User: What chemical problem does this site on fluorescence recovery protein (RFP) pose for an antibody Fv?

The target sequence is MHDLKWSAAEKKLAHHVFEAALTTELAEIMADFKARAAAITQPQEIWPLQEYLARKQREIDRKYDYRYSQLLFVFGQLIREERVQEAQLAGLSEEKLGYIRRSASL

The starting Fv is VH: EVQLVESGGGLVQPGGSLRLSCAASGFALIAYSIHWVRKAPGKGLEWVARIRTMQNIIRYADSVKGRFTISADTSKNTAYLQMNSLRAEDTAVYYCSRSIRPDAWVPEYWGQGTLVTVSS VL: DIQMTQSPSSLSASVGDRVTITCRASQDIRKWLAWYQEKPGKAPKLLIYSADTLQSGVPSRFSGSRSGTDFTLTISSLQPEDFATYYCQQHKDKLLTFGQGTKVEIK

Modelled complex:
């Protein structure tokens, strides 16, 4: 894959949007886990909760890849999940925004 | 178990207002997108509105924009649809629905619906 | 806006038949199409999303496919419980639109 150039301003914007999205998604997972835990009534139901958390950990590790070669794909996925809006990325070049839009529309 | 229970429907005159509620259980509403979708008598499904609660991203169908307001109260795990300036064509069963996690634009789990009748 | 046109509007078929329902998008929506089943008095049930991804718990006799802007829902061997109205829904755009529905009646 041919790497695109990232200005200092673009790197700062990307880092900010990426970190904010990660932080809010972890807060969502915590809230969702608490709700799921509150809904169980039998001891054996704890093992599905463990499986839920393990799956979420793998999803987070796979999704939030802060390599510049992967960031445009990451942002595309975050837009599709409505964790990020394109307007938050307006400081990126139009070329990068085009890649992000196509990734979100795959 | 995931449940969505709609309430607040009823009979209202044109120009009136109603507030619908969507109580969620078995999951945290803040972690998902919540949709309202309606089905008018003799017609198909029509998407109405969506809220992505954590990010506060809100979208409306053109047919209801300016008249309807979607909101959520995370402390009650409940979403709302405030419907103002109601018209006869707003008569429908209103469903709330939770999106799948990887795509906020796919309603997955649906409630049983609540009937809204706008009639003189 | 993206318009979704379903055909046919209704059909009658026998148990065991292969049933095909078509949905056409007014513009390119890539793979971003979902299918729902609605039974009288019940809420819609998600069957398929992203054109061909089968939702968990949905019988394997349901499948989806895409050819350009034409999308097909196929029921390989119709069962009595498959009497329902089927809707497509595009999820390419943040403003969701549904097809008009296809009613499937069992003879």
């Amino acid at each position: 894959m041919h790497d695109l150039k990232w200005s200092a301003a673009e790197k700062k914007l990307a880092h900010h949007v990426f970190e904010a999205a990660l932080t809010t998604e972890l807060a969502e997972i915590m809230a969702d886990f608490k709700a799921r835990a509150a809904a169980i009534t039998q001891p054996q139901e704890i093992w599905p909760l463990q499986e839920y958390l393990a799956r979420k950990q793998r999803e987070i590790d796979r999704k939030y890849d802060y390599r510049y070669s992967q960031l445009l794909f990451v942002f595309g996925q975050l837009i599709r999940e409505e964790r990020v809006q394109e307007a938050q990325l307006a400081g990126l070049s139009e070329e990068k925004l085009g890649y992000i839009r196509r990734s979100a529309s795959l | 178990e995931v449940q969505l229970v709609e309430s607040g429907g009823g009979l209202v005159q044109p120009g009136g207002s109603l507030r619908l509620s969507c109580a969620a259980s078995g999951f945290a509403l803040i972690a998902y997108s919540i949709h309202w979708v309606r089905k008018a008598p003799g017609k198909g499904l029509e998407w109405v509105a969506r809220i992505r609660t954590m990010q506060n991203i809100i979208r409306y169908a053109d047919s209801v924009k300016g008249r309807f307001t979607i909101s959520a109260d995370t402390s009650k795990n409940t979403a709302y649809l405030q419907m103002n300036s109601l018209r006869a064509e707003d008569t429908a069963v209103y469903y709330c629905s939770r999106s799948i996690r990887p795509d906020a634009w796919v309603p997955e789990y649906w409630g049983q619906g609540t009937l809204v009748t706008v009639s003189s | 806006d993206i318009q979704m046109t379903q055909s046919p509007s209704s059909l009658s078929a026998s148990v065991g038949d292969r049933v095909t329902i078509t949905c056409r998008a007014s513009q390119d929506i890539r793979k971003w199409l979902a299918w729902y089943q609605e039974k009288p008095g019940k809420a819609p049930k998600l069957l398929i999303y992203s054109a061909d991804t089968l939702q968990s718990g949905v019988p394997s006799r349901f499948s989806g496919s895409r050819s350009g802007t034409d999308f097909t829902l196929t029921i390989s061997s119709l069962q009595p419980e498959d009497f329902a109205t089927y809707y497509c829904q595009q999820h390419k755009d943040k403003l969701l639109t549904f097809g008009q529905g296809t009613k499937v009646e069992i003879k």

Advisor: The site is mostly helical and crowded with charges of both signs. Target E28, D32, E81 and E82 share it with R36, K56, R80 and R83, so a binder side chain that suits one residue may repel the next. All structures and changes in binding here are predicted, not measured. Numbering runs sequentially along each chain, without an antibody scheme.

User: Would heavy-chain P102D with light-chain R30S bind better or worse than the start?

Advisor: Neither; the prediction is about the same. In CDR-H3, D102 gains a backbone hydrogen bond to target Q77 but sits near negative E81, which proline only grazed. In CDR-L1, serine gives up arginine's packing on target L106. These effects may be small or may cancel. The start remains the working design.

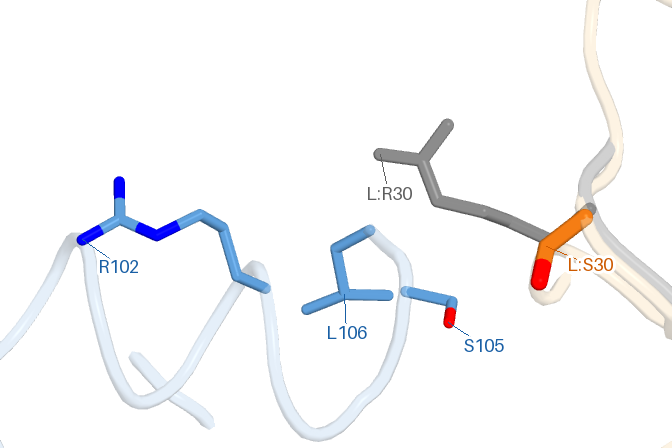
Light-chain R30S near target R102, S105 and L106, with the old side chain gray, the new one orange and target residues blue. Throughout, dashed lines are the polar contacts of just the one model drawn; the text counts only contacts that most of the models share.

User: Are heavy-chain A31I and M54Y expected to increase affinity?

Advisor: No; a large decrease is expected. I31 in CDR-H1 still rests on target E28 and D32, and Y54 in CDR-H2 adds T24 to methionine's contacts with A27 and E28. But heavy-chain A28 and Y32 lose their hydrogen bonds to target D32. The added bulk may displace CDR-H1, though neither change can be blamed alone.

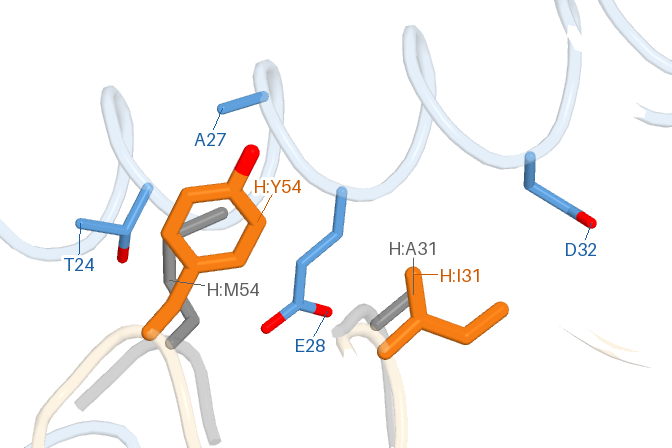
Heavy-chain M54Y and A31I with target T24, A27, E28 and D32.

User: What's the likely effect of heavy-chain Y32P?

Advisor: Likely a large loss in binding, with no reliable placement on the target. Tyrosine lies against target D32 and hydrogen-bonds to both D32 and R36. Proline cannot supply those bonds and may also distort the loop.

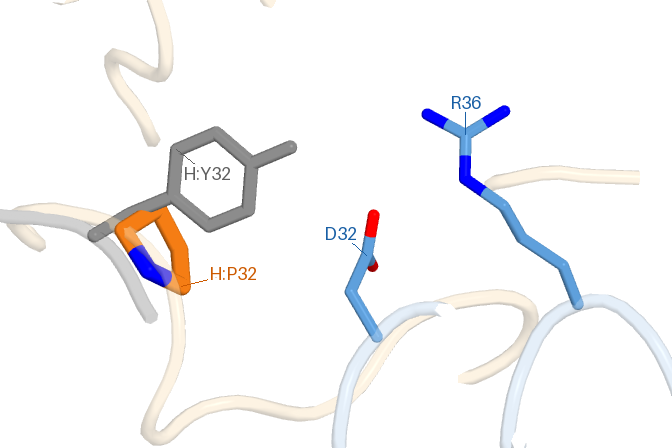
Heavy-chain Y32P with target D32 and R36.

User: Would heavy-chain G26D with F27L bind better or worse than the working design?

Advisor: Much worse, by the prediction, and the binding arrangement becomes uncertain. G26 only brushes target R36 and A39, and F27 only brushes D32 and A35, so lost contacts explain little. The original pair may help shape CDR-H1.

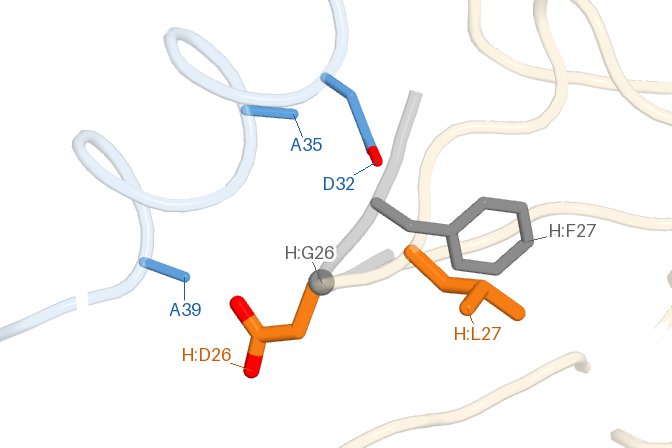
Heavy-chain F27L and G26D overlaid on the working design's pose, with target D32, A35 and A39.

User: Are heavy-chain I30D, P102R and D103R, with light-chain R30H, expected to increase affinity?

Advisor: No; a steep decrease is expected. R103 replaces a salt bridge to target R80 with a meeting of like charges, and R102 leans on target E81 but approaches positive R62. Heavy-chain position 30 stays marginal, and light-chain H30 keeps the contact with target L106. Repulsion at CDR-H3 is a plausible cause, but no change is isolated.

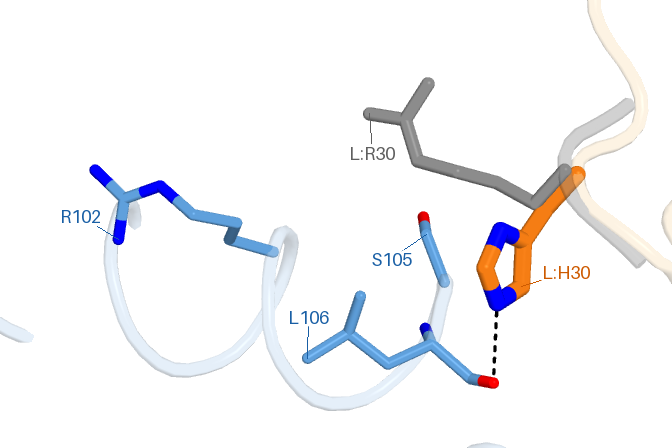
Light-chain R30H with target R102, S105 and L106.

User: What's the likely effect of heavy-chain I57L?

Advisor: Likely no real change. Leucine sits against target E82 and Q85 as isoleucine does, suggesting that this CDR-H2 position tolerates either hydrophobic shape. Elsewhere, heavy-chain R101 gains a salt bridge to target E28, while W105 loses its hydrogen bond to target E82.

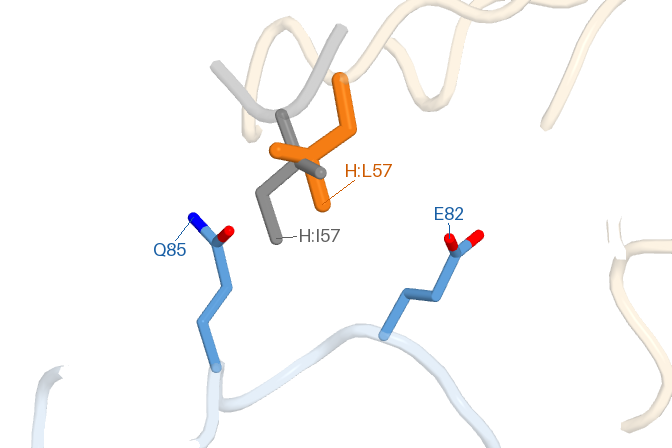
Heavy-chain I57L with target E82 and Q85.

User: Would heavy-chain F27D bind better or worse?

Advisor: It is predicted to bind worse. Phenylalanine makes little contact, but aspartate puts a negative charge near target D32. Repulsion may add to the cost of removing a ring that could support the loop.

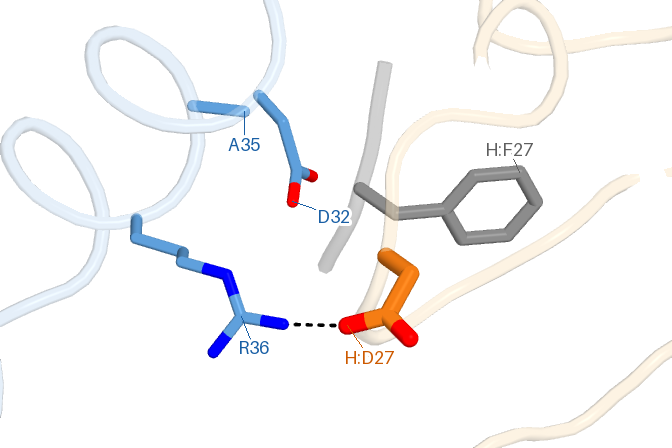
Heavy-chain F27D with target D32, A35 and R36.

User: Are heavy-chain A31H and R50N, with light-chain R30W and H91Y, expected to increase affinity?

Advisor: No; a large decrease is expected, and no dependable complex emerges. R50N removes a CDR-H2 salt bridge to target E82. The other changes put larger rings where heavy-chain A31 meets target E28 and D32, light-chain R30 meets target L106, and the backbone of light-chain H91 bonds to target R80. Lost charge or crowding could be responsible.

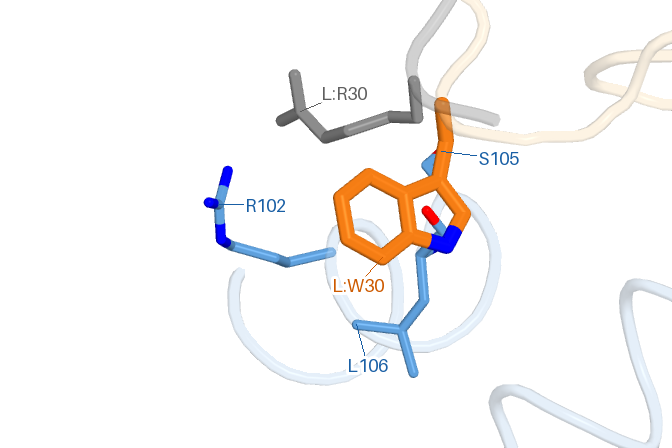
Light-chain R30W overlaid on the working design's pose, with target R102, S105 and L106.

User: What's the likely effect of heavy-chain I57N?

Advisor: Likely a loss in binding. Asparagine trades packing for hydrogen bonds to target Q85 and the E82 backbone, and heavy-chain R59 gains a salt bridge to E82. However, heavy-chain D103 loses its bridge to target R80, and W105 its hydrogen bond to target E82. The new polar contacts apparently do not repay those losses and the cost of shedding water.

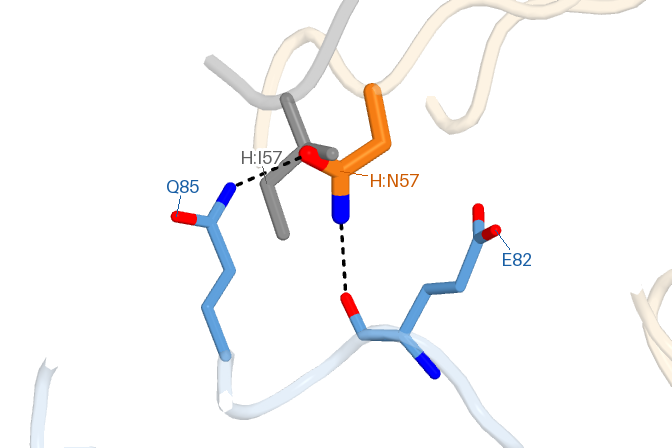
Heavy-chain I57N with target E82 and Q85.

User: Would heavy-chain Y32F with R50L bind better or worse?

Advisor: Far worse in the prediction, which finds no trustworthy pose. Phenylalanine lacks the hydroxyl available to target D32 and R36, and leucine cannot form a salt bridge with target E82. Either loss could matter, and this candidate cannot separate them.

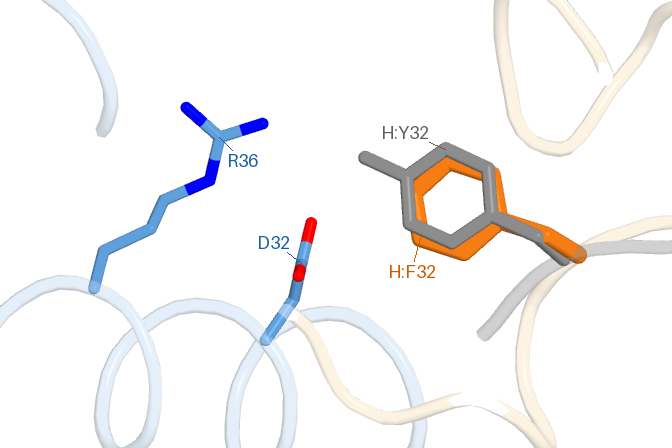
Heavy-chain Y32F overlaid on the working design's pose, with target D32 and R36.

User: Are heavy-chain D103E and W105R expected to increase affinity?

Advisor: Yes, an increase is expected, and this candidate becomes the working design. The longer E103 keeps the salt bridge to target R80. R105 exchanges tryptophan's packing and hydrogen bond for a salt bridge to target E82, despite lying near R80. Heavy-chain R101 also pairs with target E28, and P102 settles against target E81. Matching an acid and a base to this mixed patch may help, but the credit belongs to the pair.

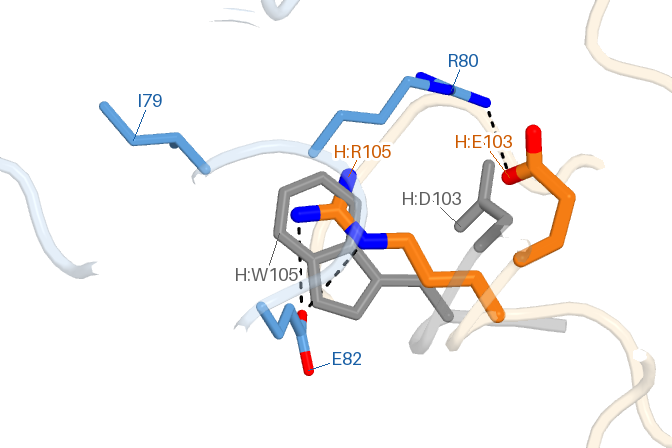
Heavy-chain W105R and D103E with target I79, R80 and E82.

User: What's the likely effect of heavy-chain R101W?

Advisor: Likely no real change, so the working design keeps arginine. It bridges to target E25 and E28 but lies near positive K56 and R83. Tryptophan drops both attraction and repulsion and rests on target K56 and E59, apparently an even trade.

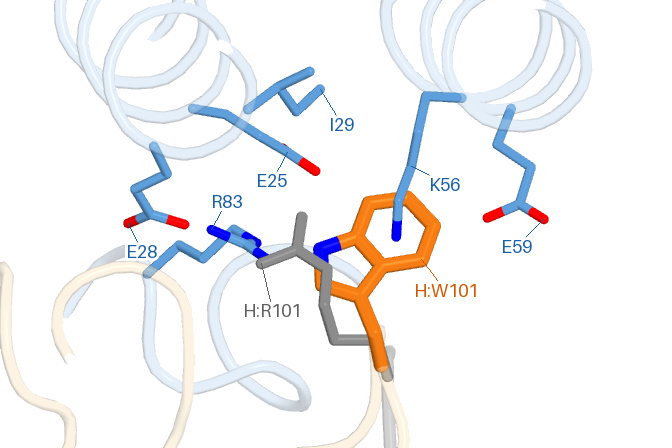
Heavy-chain R101W with target E25, E28, I29, K56, E59 and R83.

User: Would heavy-chain P102S bind better or worse?

Advisor: It is predicted to bind better, and serine is carried forward. It touches target E81 less than proline does, so direct contact does not explain the gain. Removing proline may let the loop settle differently. Heavy-chain I30 now meets target A31, M54 shifts from target A27 to T24, and R52 swaps its salt bridge with target E28 for a hydrogen bond to the E82 backbone.

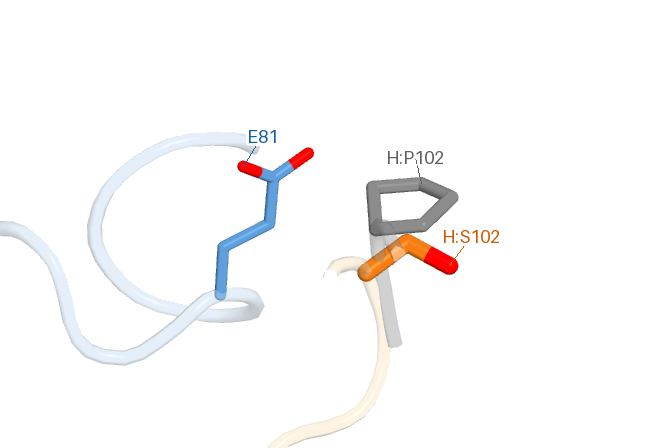
Heavy-chain P102S with target E81.

User: Is heavy-chain Y32N expected to increase affinity?

Advisor: No; a large decrease is expected. Asparagine is polar but seems too short: it scarcely reaches target D32, and both hydrogen bonds, to D32 and R36, disappear. Heavy-chain I30 and A31 also lose packing. Together with the proline result, this suggests that tyrosine's reach matters.

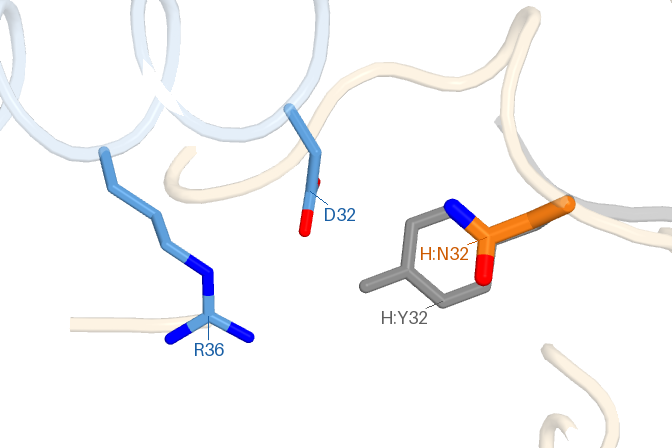
Heavy-chain Y32N with target D32 and R36.

User: What's the likely effect of heavy-chain I57V, R101D and A104P, with light-chain K31R?

Advisor: Likely a gain in binding, and all four changes are kept. D101 gives up arginine's bridges to target E25 and E28 for bridges to R55 and K56, plus a backbone hydrogen bond to R83, although E59 is close. P104 extends alanine's packing from target E82 to E81 as well. V57 loosens contact with target E82 and Q85, and light-chain R31 grazes target L106, where lysine had no lasting contact. Heavy-chain R52 regains its bridge to target E28. The charge reversal is an appealing explanation, but it is not tested alone.

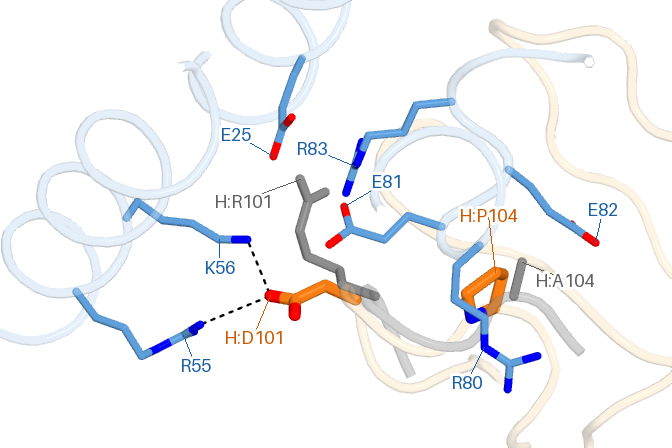
Heavy-chain R101D and A104P with target E25, R55, K56, R80, E81, E82 and R83.

User: Which design comes out best overall?

Advisor: The one with heavy-chain I57V, R101D, P102S, D103E, A104P and W105R, plus light-chain K31R. It is predicted to bind far better than the start, with a confidently modelled interface.

Its sequence is VH: EVQLVESGGGLVQPGGSLRLSCAASGFALIAYSIHWVRKAPGKGLEWVARIRTMQNVIRYADSVKGRFTISADTSKNTAYLQMNSLRAEDTAVYYCSRSIDSEPRVPEYWGQGTLVTVSS VL: DIQMTQSPSSLSASVGDRVTITCRASQDIRRWLAWYQEKPGKAPKLLIYSADTLQSGVPSRFSGSRSGTDFTLTISSLQPEDFATYYCQQHKDKLLTFGQGTKVEIK

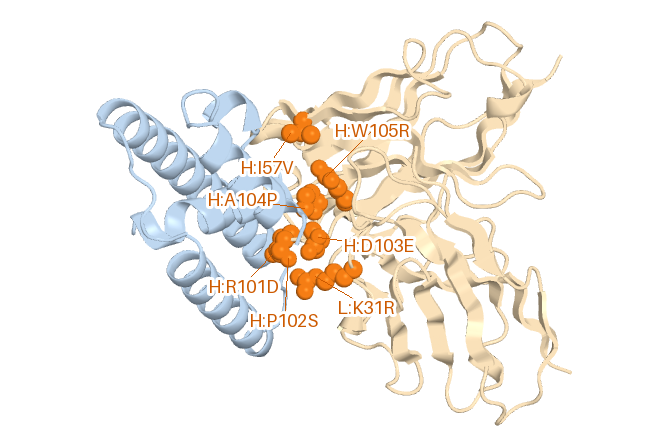
The whole final complex, with the target pale blue, the binder pale orange and side chains that differ from the start as orange spheres.

User: What does this target want from a binder?

Advisor: The predictions favor keeping CDR-H1 seated on target D32 and R36 through heavy-chain Y32 and the A28 backbone, with F27 retained. They also favor charges matched locally: heavy-chain R50 and R105 for target E82, R52 for target E28, E103 for target R80, and D101 for target R55 and K56, though these pairings are not tested singly. Serine suits heavy-chain 102, and a hydrophobic side chain suits 57. Light-chain W32 covers target R80, S105 and L106, while light-chain H91 hydrogen-bonds to R80.

They disfavor replacing heavy-chain Y32, an acid at 27 and asparagine at 57. Less certainly, since these come in combinations, they warn against enlarging heavy-chain 31 and 54 together, removing the charge at 50, or putting a positive charge at 103.